A nanobody against tRNA pseudouridine synthase A

The target was tRNA pseudouridine synthase A from Clostridiaceae, an enzyme that converts uridine to pseudouridine in transfer RNA.

Target sequence: MNILLYLEYDGTAFHGYQRQPFVRTVQGELEAALFSLLGEEVTIHGSSRTDAGVHALAYPVSFQTASTIPPAKFALALNPHLPEDLKVLESMAVPEAFHARSSSRGKTYVYRILQRLQPSPLHRNQAYLVRRPLDIPAMEAAAERFLGTHDFSAFKSVGSTDPNPVKDMQGITITQEGDLVDIRITASGFLYNMARIMAGTLVDAGHHRITPEEITTLLKTGKRGKAMVLPPQGLYLEKVYYAPEDLSLD

Starting nanobody sequence: QVQLVETGGGSVQAGDSLTLSCAASERLSSFYQIGWYRQVPGKEREPVAALYVVSGRTNYADSVEGRFTISRDNAKNTMYLRMSSLKPEDTAVYYCAAMKRLGGSTLKYYWGQGTQVTVSS

Co-folded model of the target and the binder:
């Protein structure tokens, strides 16, 4: 039986998703909880590698099991074995060919900014503080230059393993509620640190340090610009997209 | 208080094998991870091998992958590091290590006193 889980986690105390020695990782905690529940070692397939401190609102994981637990009940059964900062929101059966990473058709990330002069103890692990006011219309104008299909080589960090830098940028939405500014980015895929670099570029646009024309030039040349890779505490994996036929048991 | 006591260090020739042992003062099941670090003089202490106690999953440093094996005997509260095909670069003080998870995000580390391993060419 092939099971799909959707995870929620606060990334603050994790050294990312991928299992590593002598640190806490999302994979390590999930593997321990699955063994405690099932008494078997299962191979789990994460949908992406999230870095240390990055959060997830709905992170897909798939695994195969011989267990007779009803698929819809895995979330309820598994959660008592999981720490407070990692929980399963939903569980279901999926076709045997389904794989949480390779079946992915795209993702949405949110980068959350707290725009105010003073630091916030309550947001310190959940948003990135930006002290100077942001020109939201300028950010939106800059965001439009990313839309469509481009080579995003200018917006990746060294060490990216994805051989295809061409991505389809499907949408960018910038919203503000009080002091919180959310940059929501939907694309066919993301290069290493791409969402965080794009968020940094949009902050620069909001401070008038980069123009929309300069972003077009970066996309054309593929040369890394000056934007900061924004800190991980502002980044959330919001959604991974799958085709309905890939999830259907018919 | 958790106590970890290493044995089995010593001097060997390149290509030899050596097994380190570490006895814990309590059940291994009380830990989140157990394993081994090493420290070369003048360098920072680095992880060598770790075992996730509940799942049984292991991780190894790239430099020792395929040559070192971590294992345990729960009845004896003892963990082992079997080191084969030893190289002069493996010369270090080896530390037994264990880690408890204290309330979600808080980790507590326990260390042995270390045992010297010397590999002559």
């Amino acid at each position: 039986m092939n099971i799909l889980l959707y995870l929620e986690y606060d990334g603050t105390a994790f050294h990312g998703y991928q299992r590593q020695p002598f640190v806490r990782t999302v994979q390590g905690e999930l593997e321990a909880a699955l063994f405690s529940l099932l008494g078997e070692e299962v191979t789990i397939h994460g949908s992406s590698r999230t870095d240390a401190g990055v959060h997830a609102l709905a992170y897909p994981v798939s695994f195969q099991t011989a267990s007779t637990i009803p698929p819809a009940k895995f979330a309820l059964a598994l959660n008592p074995h999981l720490p407070e900062d990692l929980k399963v929101l939903e569980s279901m059966a999926v076709p045997e060919a389904f794989h949480a990473r390779s079946s992915s058709r795209g993702k949405t990330y949110v980068y959350r900014i707290l725009q105010r002069l003073q630091p916030s103890p309550l947001h310190r692990n959940q948003a990135y503080l930006v002290r100077r006011p942001l020109d939201i219309p300028a950010m939106e104008a800059a965001a439009e230059r990313f839309l469509g299909t481009h080579d995003f080589s200018a917006f990746k960090s060294v060490g990216s393993t994805d051989p295809n830098p061409v991505k389809d940028m499907q949408g960018i939405t910038i919203t503000q509620e009080g002091d919180l500014v959310d940059i929501r980015i939907t694309a066919s895929g993301f290069l290493y640190n791409m969402a965080r670099i794009m968020a940094g570029t949009l902050v620069d646009a909001g401070h008038h340090r980069i123009t929309p024309e300069e972003i077009t030039t970066l996309l054309k040349t593929g040369k890394r610009g000056k934007a900061m890779v924004l800190p991980p505490q502002g980044l959330y994996l919001e959604k991974v997209y799958y085709a309905p036929e890939d999830l259907s048991l018919d | 208080q958790v106590q970890l006591v290493e044995t089995g260090g010593g001097s060997v020739q390149a290509g030899d094998s050596l097994t380190l042992s570490c006895a814990a003062s309590e059940r291994l099941s009380s830990f989140y991870q157990i394993g081994w670090y090493r420290q070369v003089p003048g360098k920072e202490r680095e992880p060598v091998a770790a075992l996730y106690v509940v799942s049984g999953r292991t991780n190894y440093a790239d430099s020792v992958e395929g040559r070192f094996t971590i294992s345990r005997d729960n009845a004896k509260n003892t963990m082992y590091l079997r080191m084969s095909s030893l190289k002069p670069e493996d010369t270090a003080v080896y530390y037994c290590a264990a880690m408890k998870r204290l309330g979600g995000s808080t980790l507590k580390y326990y260390w042995g006193q270390g045992t010297q391993v010397t590999v002559s060419s």

The site centred on a target loop running from Arg19 to Thr25, with nonpolar Pro21 and Phe22 in its middle, and on the adjoining helix bearing Glu29, Glu31, Ala32 and Phe35. The nanobody met it with its three binding loops (CDR1, CDR2 and CDR3) and part of its framework. Numbering is sequential along each chain and follows no antibody scheme. All structures and binding outcomes described here were predicted by computation, and none was measured.

The first candidate carried Y32L/G35I/Y52F/R57H. In CDR1, Tyr32 lay against target Glu29 and Gly35 grazed Phe22. In CDR2, Tyr52 touched target Arg19 and Gly28 and hydrogen-bonded to the backbone of Gln20 and Val23, while Arg57 formed a salt bridge with target Glu31 and a hydrogen bond to the Val42 backbone. The result was a large predicted loss against the starting design, with no reliable placement on the target. Removing the Tyr52 hydroxyl and the arginine's charge may have cost polar contacts, but the edits could not be judged separately.

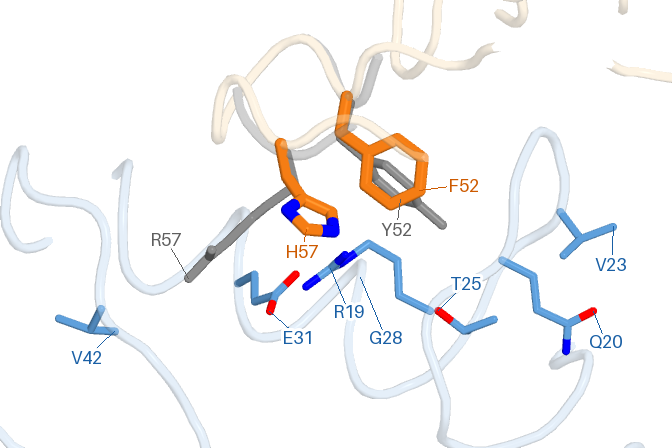
Y52F and R57H, laid onto the earlier design's pose near target Arg19, Gln20, Val23 and Glu31, with old side chains gray, new ones orange and target residues blue. The close-ups each come from a single predicted structure, whose polar contacts are dashed; the text counts only contacts that most of the models share.

The edit L107Q placed an amide in CDR3, where Leu107 had rested against target Arg24. The modelled interaction became much weaker, and the binding position was left uncertain. Arginine has a hydrocarbon stem beneath its charged tip, which probably favored a nonpolar neighbor.

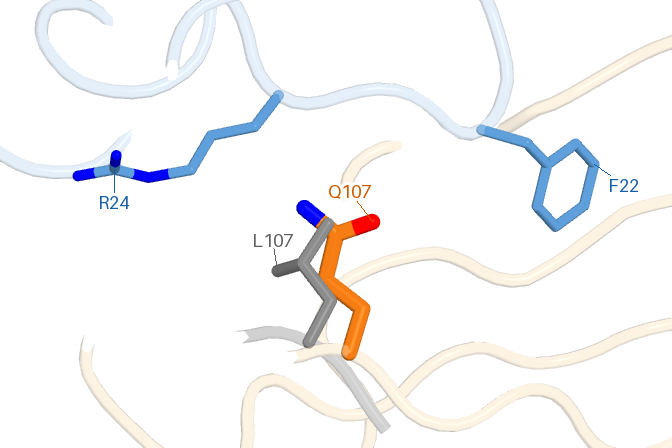
L107Q beside target Phe22 and Arg24.

With L107I, the same leucine beside target Arg24 was exchanged for its isomer. This candidate was inferior to the starting design by the score, and it too lacked a dependable pose. Isoleucine is similarly nonpolar but branches nearer the backbone, so shape seemed to matter as well.

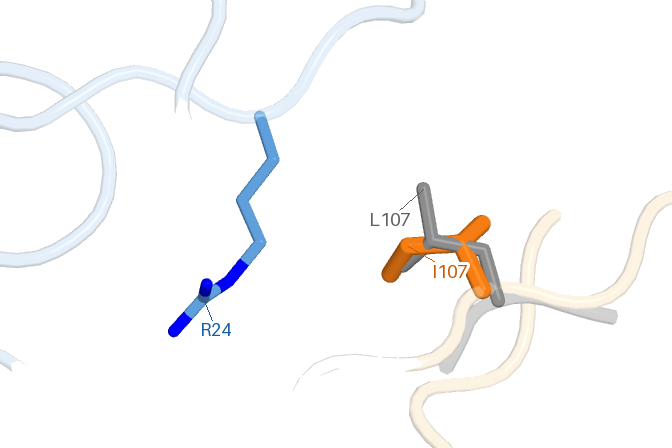
L107I beside target Arg24.

Next, M99L altered a CDR3 methionine that contacted the ring of target Phe22. It brought a predicted gain and became the current lead. Leu99 kept that contact, and its shorter, less flexible side chain may have settled against the ring with less loss of freedom.

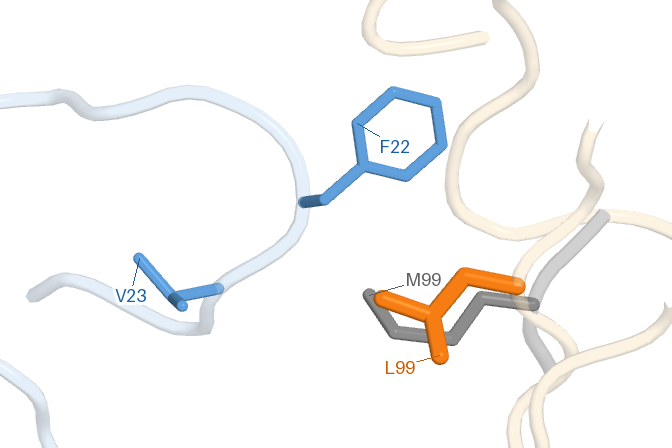
M99L with target Phe22 and Val23.

In CDR2, V54L lengthened a valine that sat against Ala32 on the target helix. A large predicted loss followed, and the complex could not be modelled with confidence. One plausible reading was that the loop lay too close to the helix to admit a longer side chain.

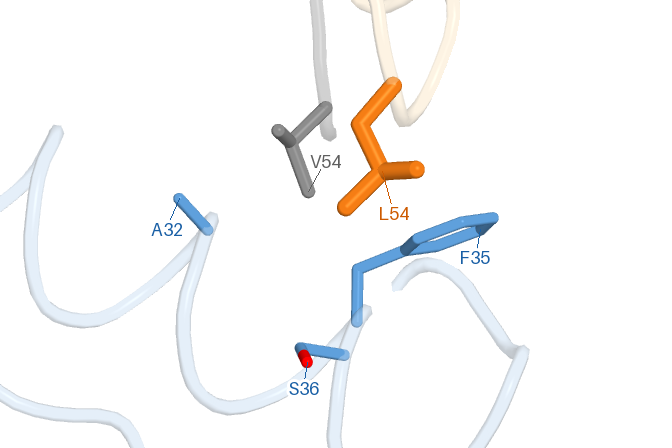
V54L facing target Ala32, Phe35 and Ser36.

Another candidate combined R57I/S105T/K108E/Y109L. Binder Arg57, besides bonding to target Glu31 and Val42, lay close to the like charge of Arg19. In CDR3, Ser105 only brushed target Ala13, Arg24 and Asp85, Lys108 had no lasting contact, and Tyr109 hydrogen-bonded to the target Phe22 backbone. The modelled interaction grew stronger, and all four edits joined M99L in the current lead.

Ile57 now lay against target Arg19, Glu31 and Glu41, Thr105 against target Ala13 and Arg24, and Leu109 against target Phe22, while Glu108 found no steady partner. Elsewhere, binder Tyr52 lost its hydrogen bond to target Val23, and binder Ser55 and Asn59 eased away from target Glu31 and Arg19, respectively. Relief of charge repulsion and added nonpolar contact may have outweighed the lost polar bonds, although no single edit could be credited.

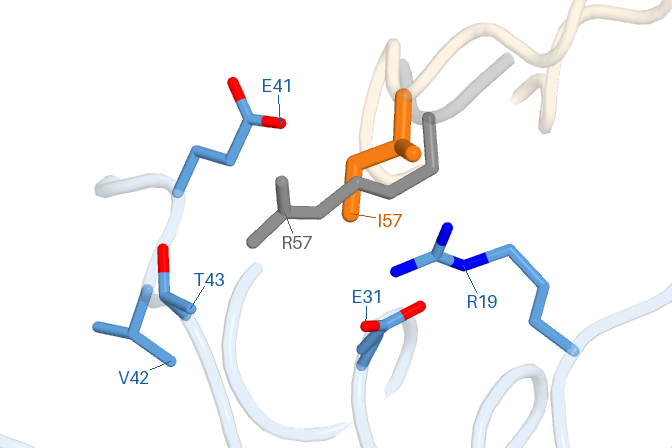
R57I among target Arg19, Glu31, Glu41 and Val42.

The set A50G/V54F/N59M/L107I changed binder Ala50, which touched target Pro21 and Phe22, and Asn59, which just reached target Arg19. It also changed the valine at target Ala32 and the leucine at target Arg24. By the score it was far inferior to the current lead, and no clear pose emerged. A bulky Phe54 and an isoleucine at 107 echoed earlier setbacks, and glycine removed a methyl group from the interface, so several causes were possible.

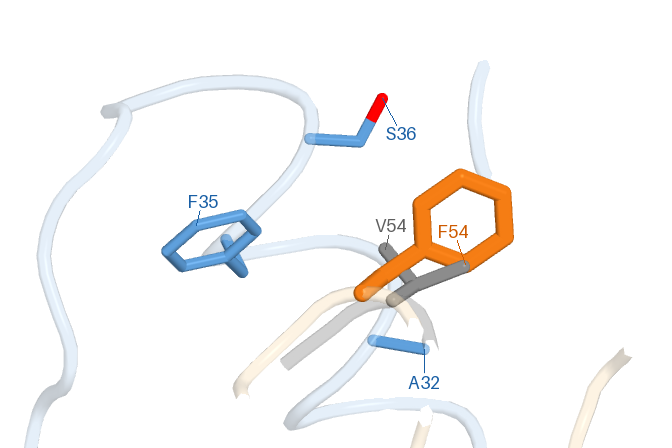
V54F facing target Ala32, Phe35 and Ser36.

The single edit L107V shortened the binder leucine that leaned on target Arg24. This gave a predicted gain and was carried forward. Val107 still touched Arg24, while binder Thr105 traded its contact with target Ala13 for one with Glu84. Valine branches as isoleucine does, so branching alone could not explain the earlier loss. Its smaller size may have let CDR3 settle differently, though isoleucine had been tried alone only in the starting design.

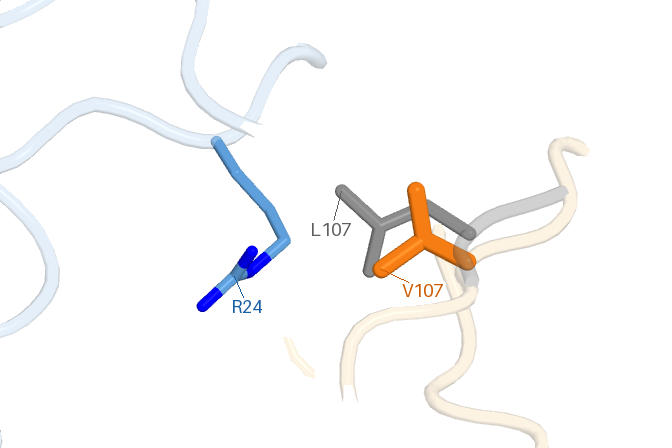
L107V beside target Arg24.

In Q33T/A50M/Y52G/L99R, every edit faced the central target loop. Binder Gln33 hydrogen-bonded to the backbone of target Phe22 and Val23, Ala50 and Leu99 flanked that phenylalanine, and Tyr52 touched target Arg19 and Gly28 while bonding to the Gln20 backbone. The modelled interaction weakened greatly, leaving no trustworthy pose. The set probably removed backbone bonds while forcing bulk and charge around a nonpolar ring.

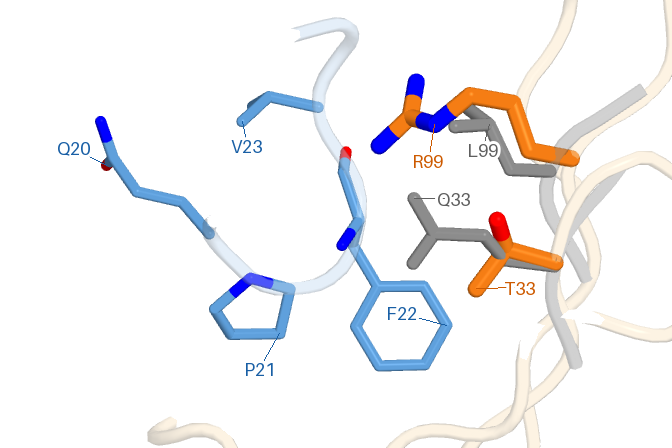
Q33T and L99R, laid onto the earlier design's pose, with target Gln20, Pro21, Phe22 and Val23.

Then came I34S/G35H/I57L/R101A. Binder Ile34 and Gly35 made glancing contact with target Phe22, Ile57 lay among target Arg19, Glu31 and Glu41, and Arg101 formed a salt bridge with target Glu29 despite sitting near Arg24. The predicted loss was large, and the nanobody could not be placed reliably. The missing salt bridge may have contributed, as may the change at position 34, whose side chain usually supports a nanobody's core.

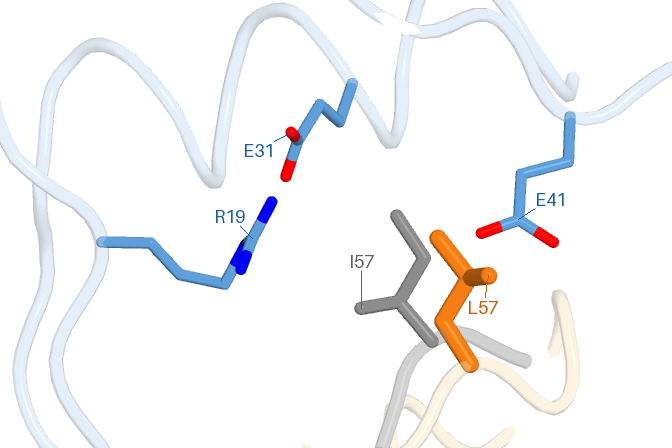
I57L, laid onto the earlier design's pose, with target Arg19, Glu31 and Glu41.

The edit L109F put an aromatic ring where binder Leu109 met target Phe22. This candidate proved far inferior by the score. Phe109 still touched Phe22, so the contacts did not explain the size of the drop. The rigid ring may have fitted less comfortably than leucine.

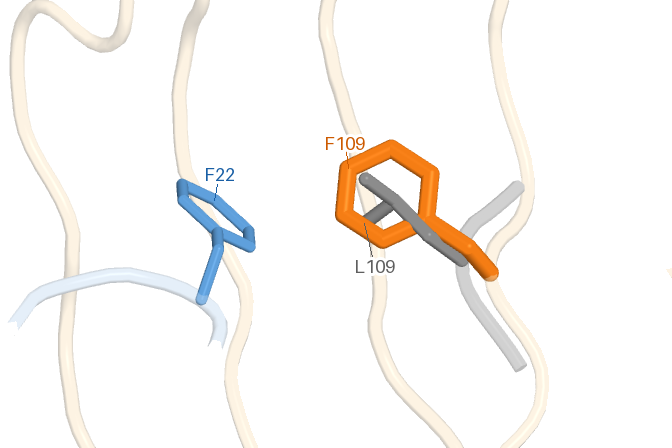
L109F against target Phe22.

In CDR2, S55F enlarged a serine that by then rested against target Phe35. The outcome was a predicted loss. Phe55 spread over target Glu31, Ala32 and Phe35, but binder Ile57 lost its contacts with target Glu31 and Glu41. The ring seemed to have gained its place at its neighbor's expense.

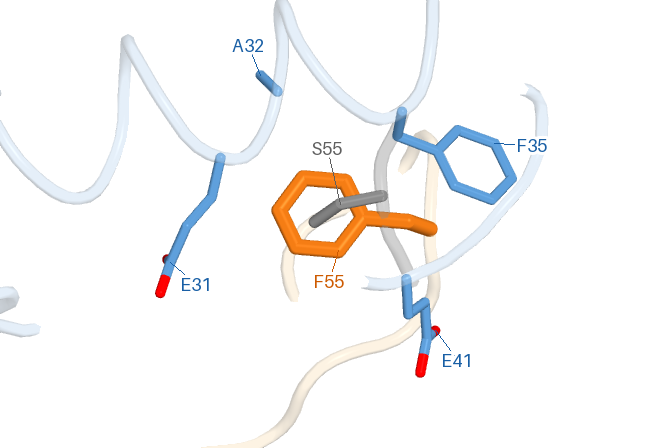
S55F with target Glu31, Ala32, Phe35 and Glu41.

With G104S, a side chain was added to a CDR3 glycine that had only skimmed target Glu84. The modelled interaction strengthened, and this candidate became the current lead. Ser104 lay against Glu84 and hydrogen-bonded to its backbone, which likely secured CDR3 to a further target loop with little added bulk.

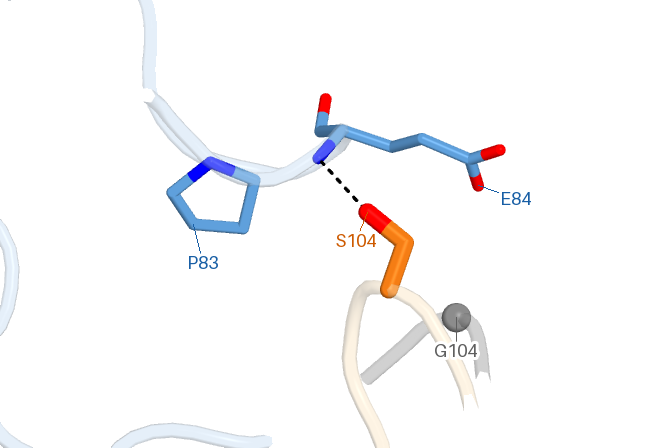
G104S beside target Pro83 and Glu84.

The edit T105V replaced a hydroxyl with a methyl group. In the current lead, Thr105 touched target Asp85 and used its own backbone to hydrogen-bond to target Arg24. The two designs were about level by the score, and threonine was retained. Val105 preserved both contacts, suggesting that the hydroxyl contributed little.

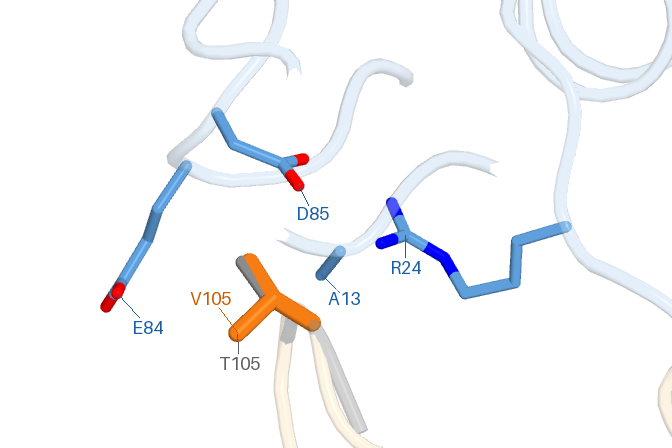
T105V among target Ala13, Arg24, Glu84 and Asp85.

The edit S104K put a long, positively charged side chain in place of the binder serine bonded to the target Glu84 backbone. It produced a predicted loss. Lys104 still touched Glu84, but the hydrogen bond was gone and no salt bridge replaced it. A nearby opposite charge was apparently worth less than a well-placed short polar residue.

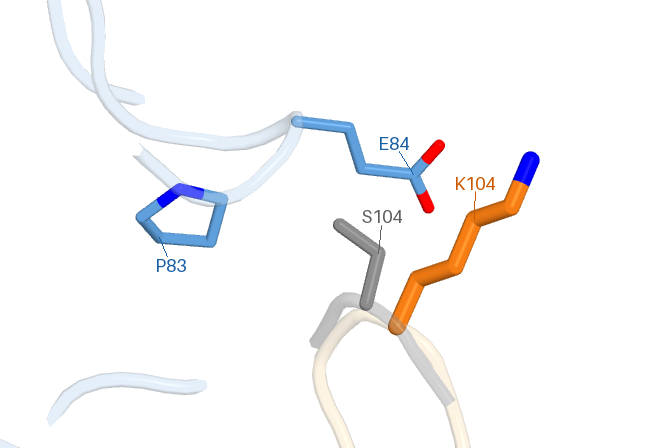
S104K beside target Pro83 and Glu84.

The best design overall therefore carried R57I/M99L/G104S/S105T/L107V/K108E/Y109L. It was far superior to the starting nanobody by the score, and its interface was predicted with confidence.

Final nanobody sequence: QVQLVETGGGSVQAGDSLTLSCAASERLSSFYQIGWYRQVPGKEREPVAALYVVSGITNYADSVEGRFTISRDNAKNTMYLRMSSLKPEDTAVYYCAALKRLGSTTVELYWGQGTQVTVSS

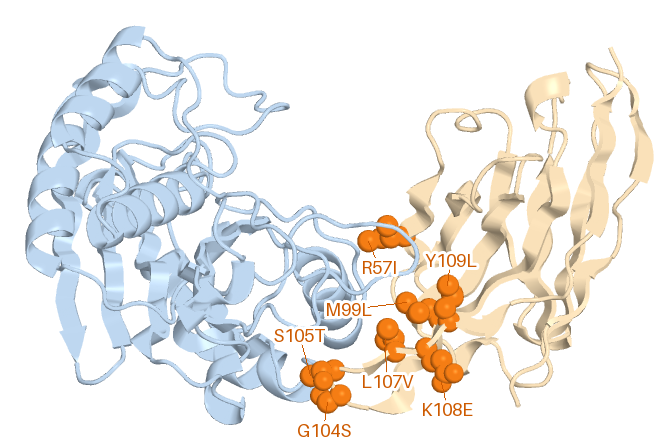
The whole final complex, with the target pale blue, the nanobody pale orange and side chains that differ from the start as orange spheres.

The predictions favored a binder that enclosed target Pro21 and Phe22 in a largely nonpolar pocket, built from Tyr37, Pro47, Ala50, Ala97 and leucines at 99 and 109, with Gln33 hydrogen-bonding to the target loop's backbone. Toward the helix, the best design kept Tyr32 and Arg101 at target Glu29 and Tyr52 at target Arg19 and Gly28, although these binder residues, like Gln33, were only ever changed in groups. The rest of CDR2 suited modest side chains: valine at 54, serine at 55 and, as part of a combined change, uncharged isoleucine at 57. In CDR3, the predictions favored valine at 107 against target Arg24, serine at 104 for the target Glu84 backbone, and either threonine or valine at 105. They disfavored extra bulk at 54 and 55, phenylalanine at 109, glutamine or isoleucine at 107, and lysine at 104.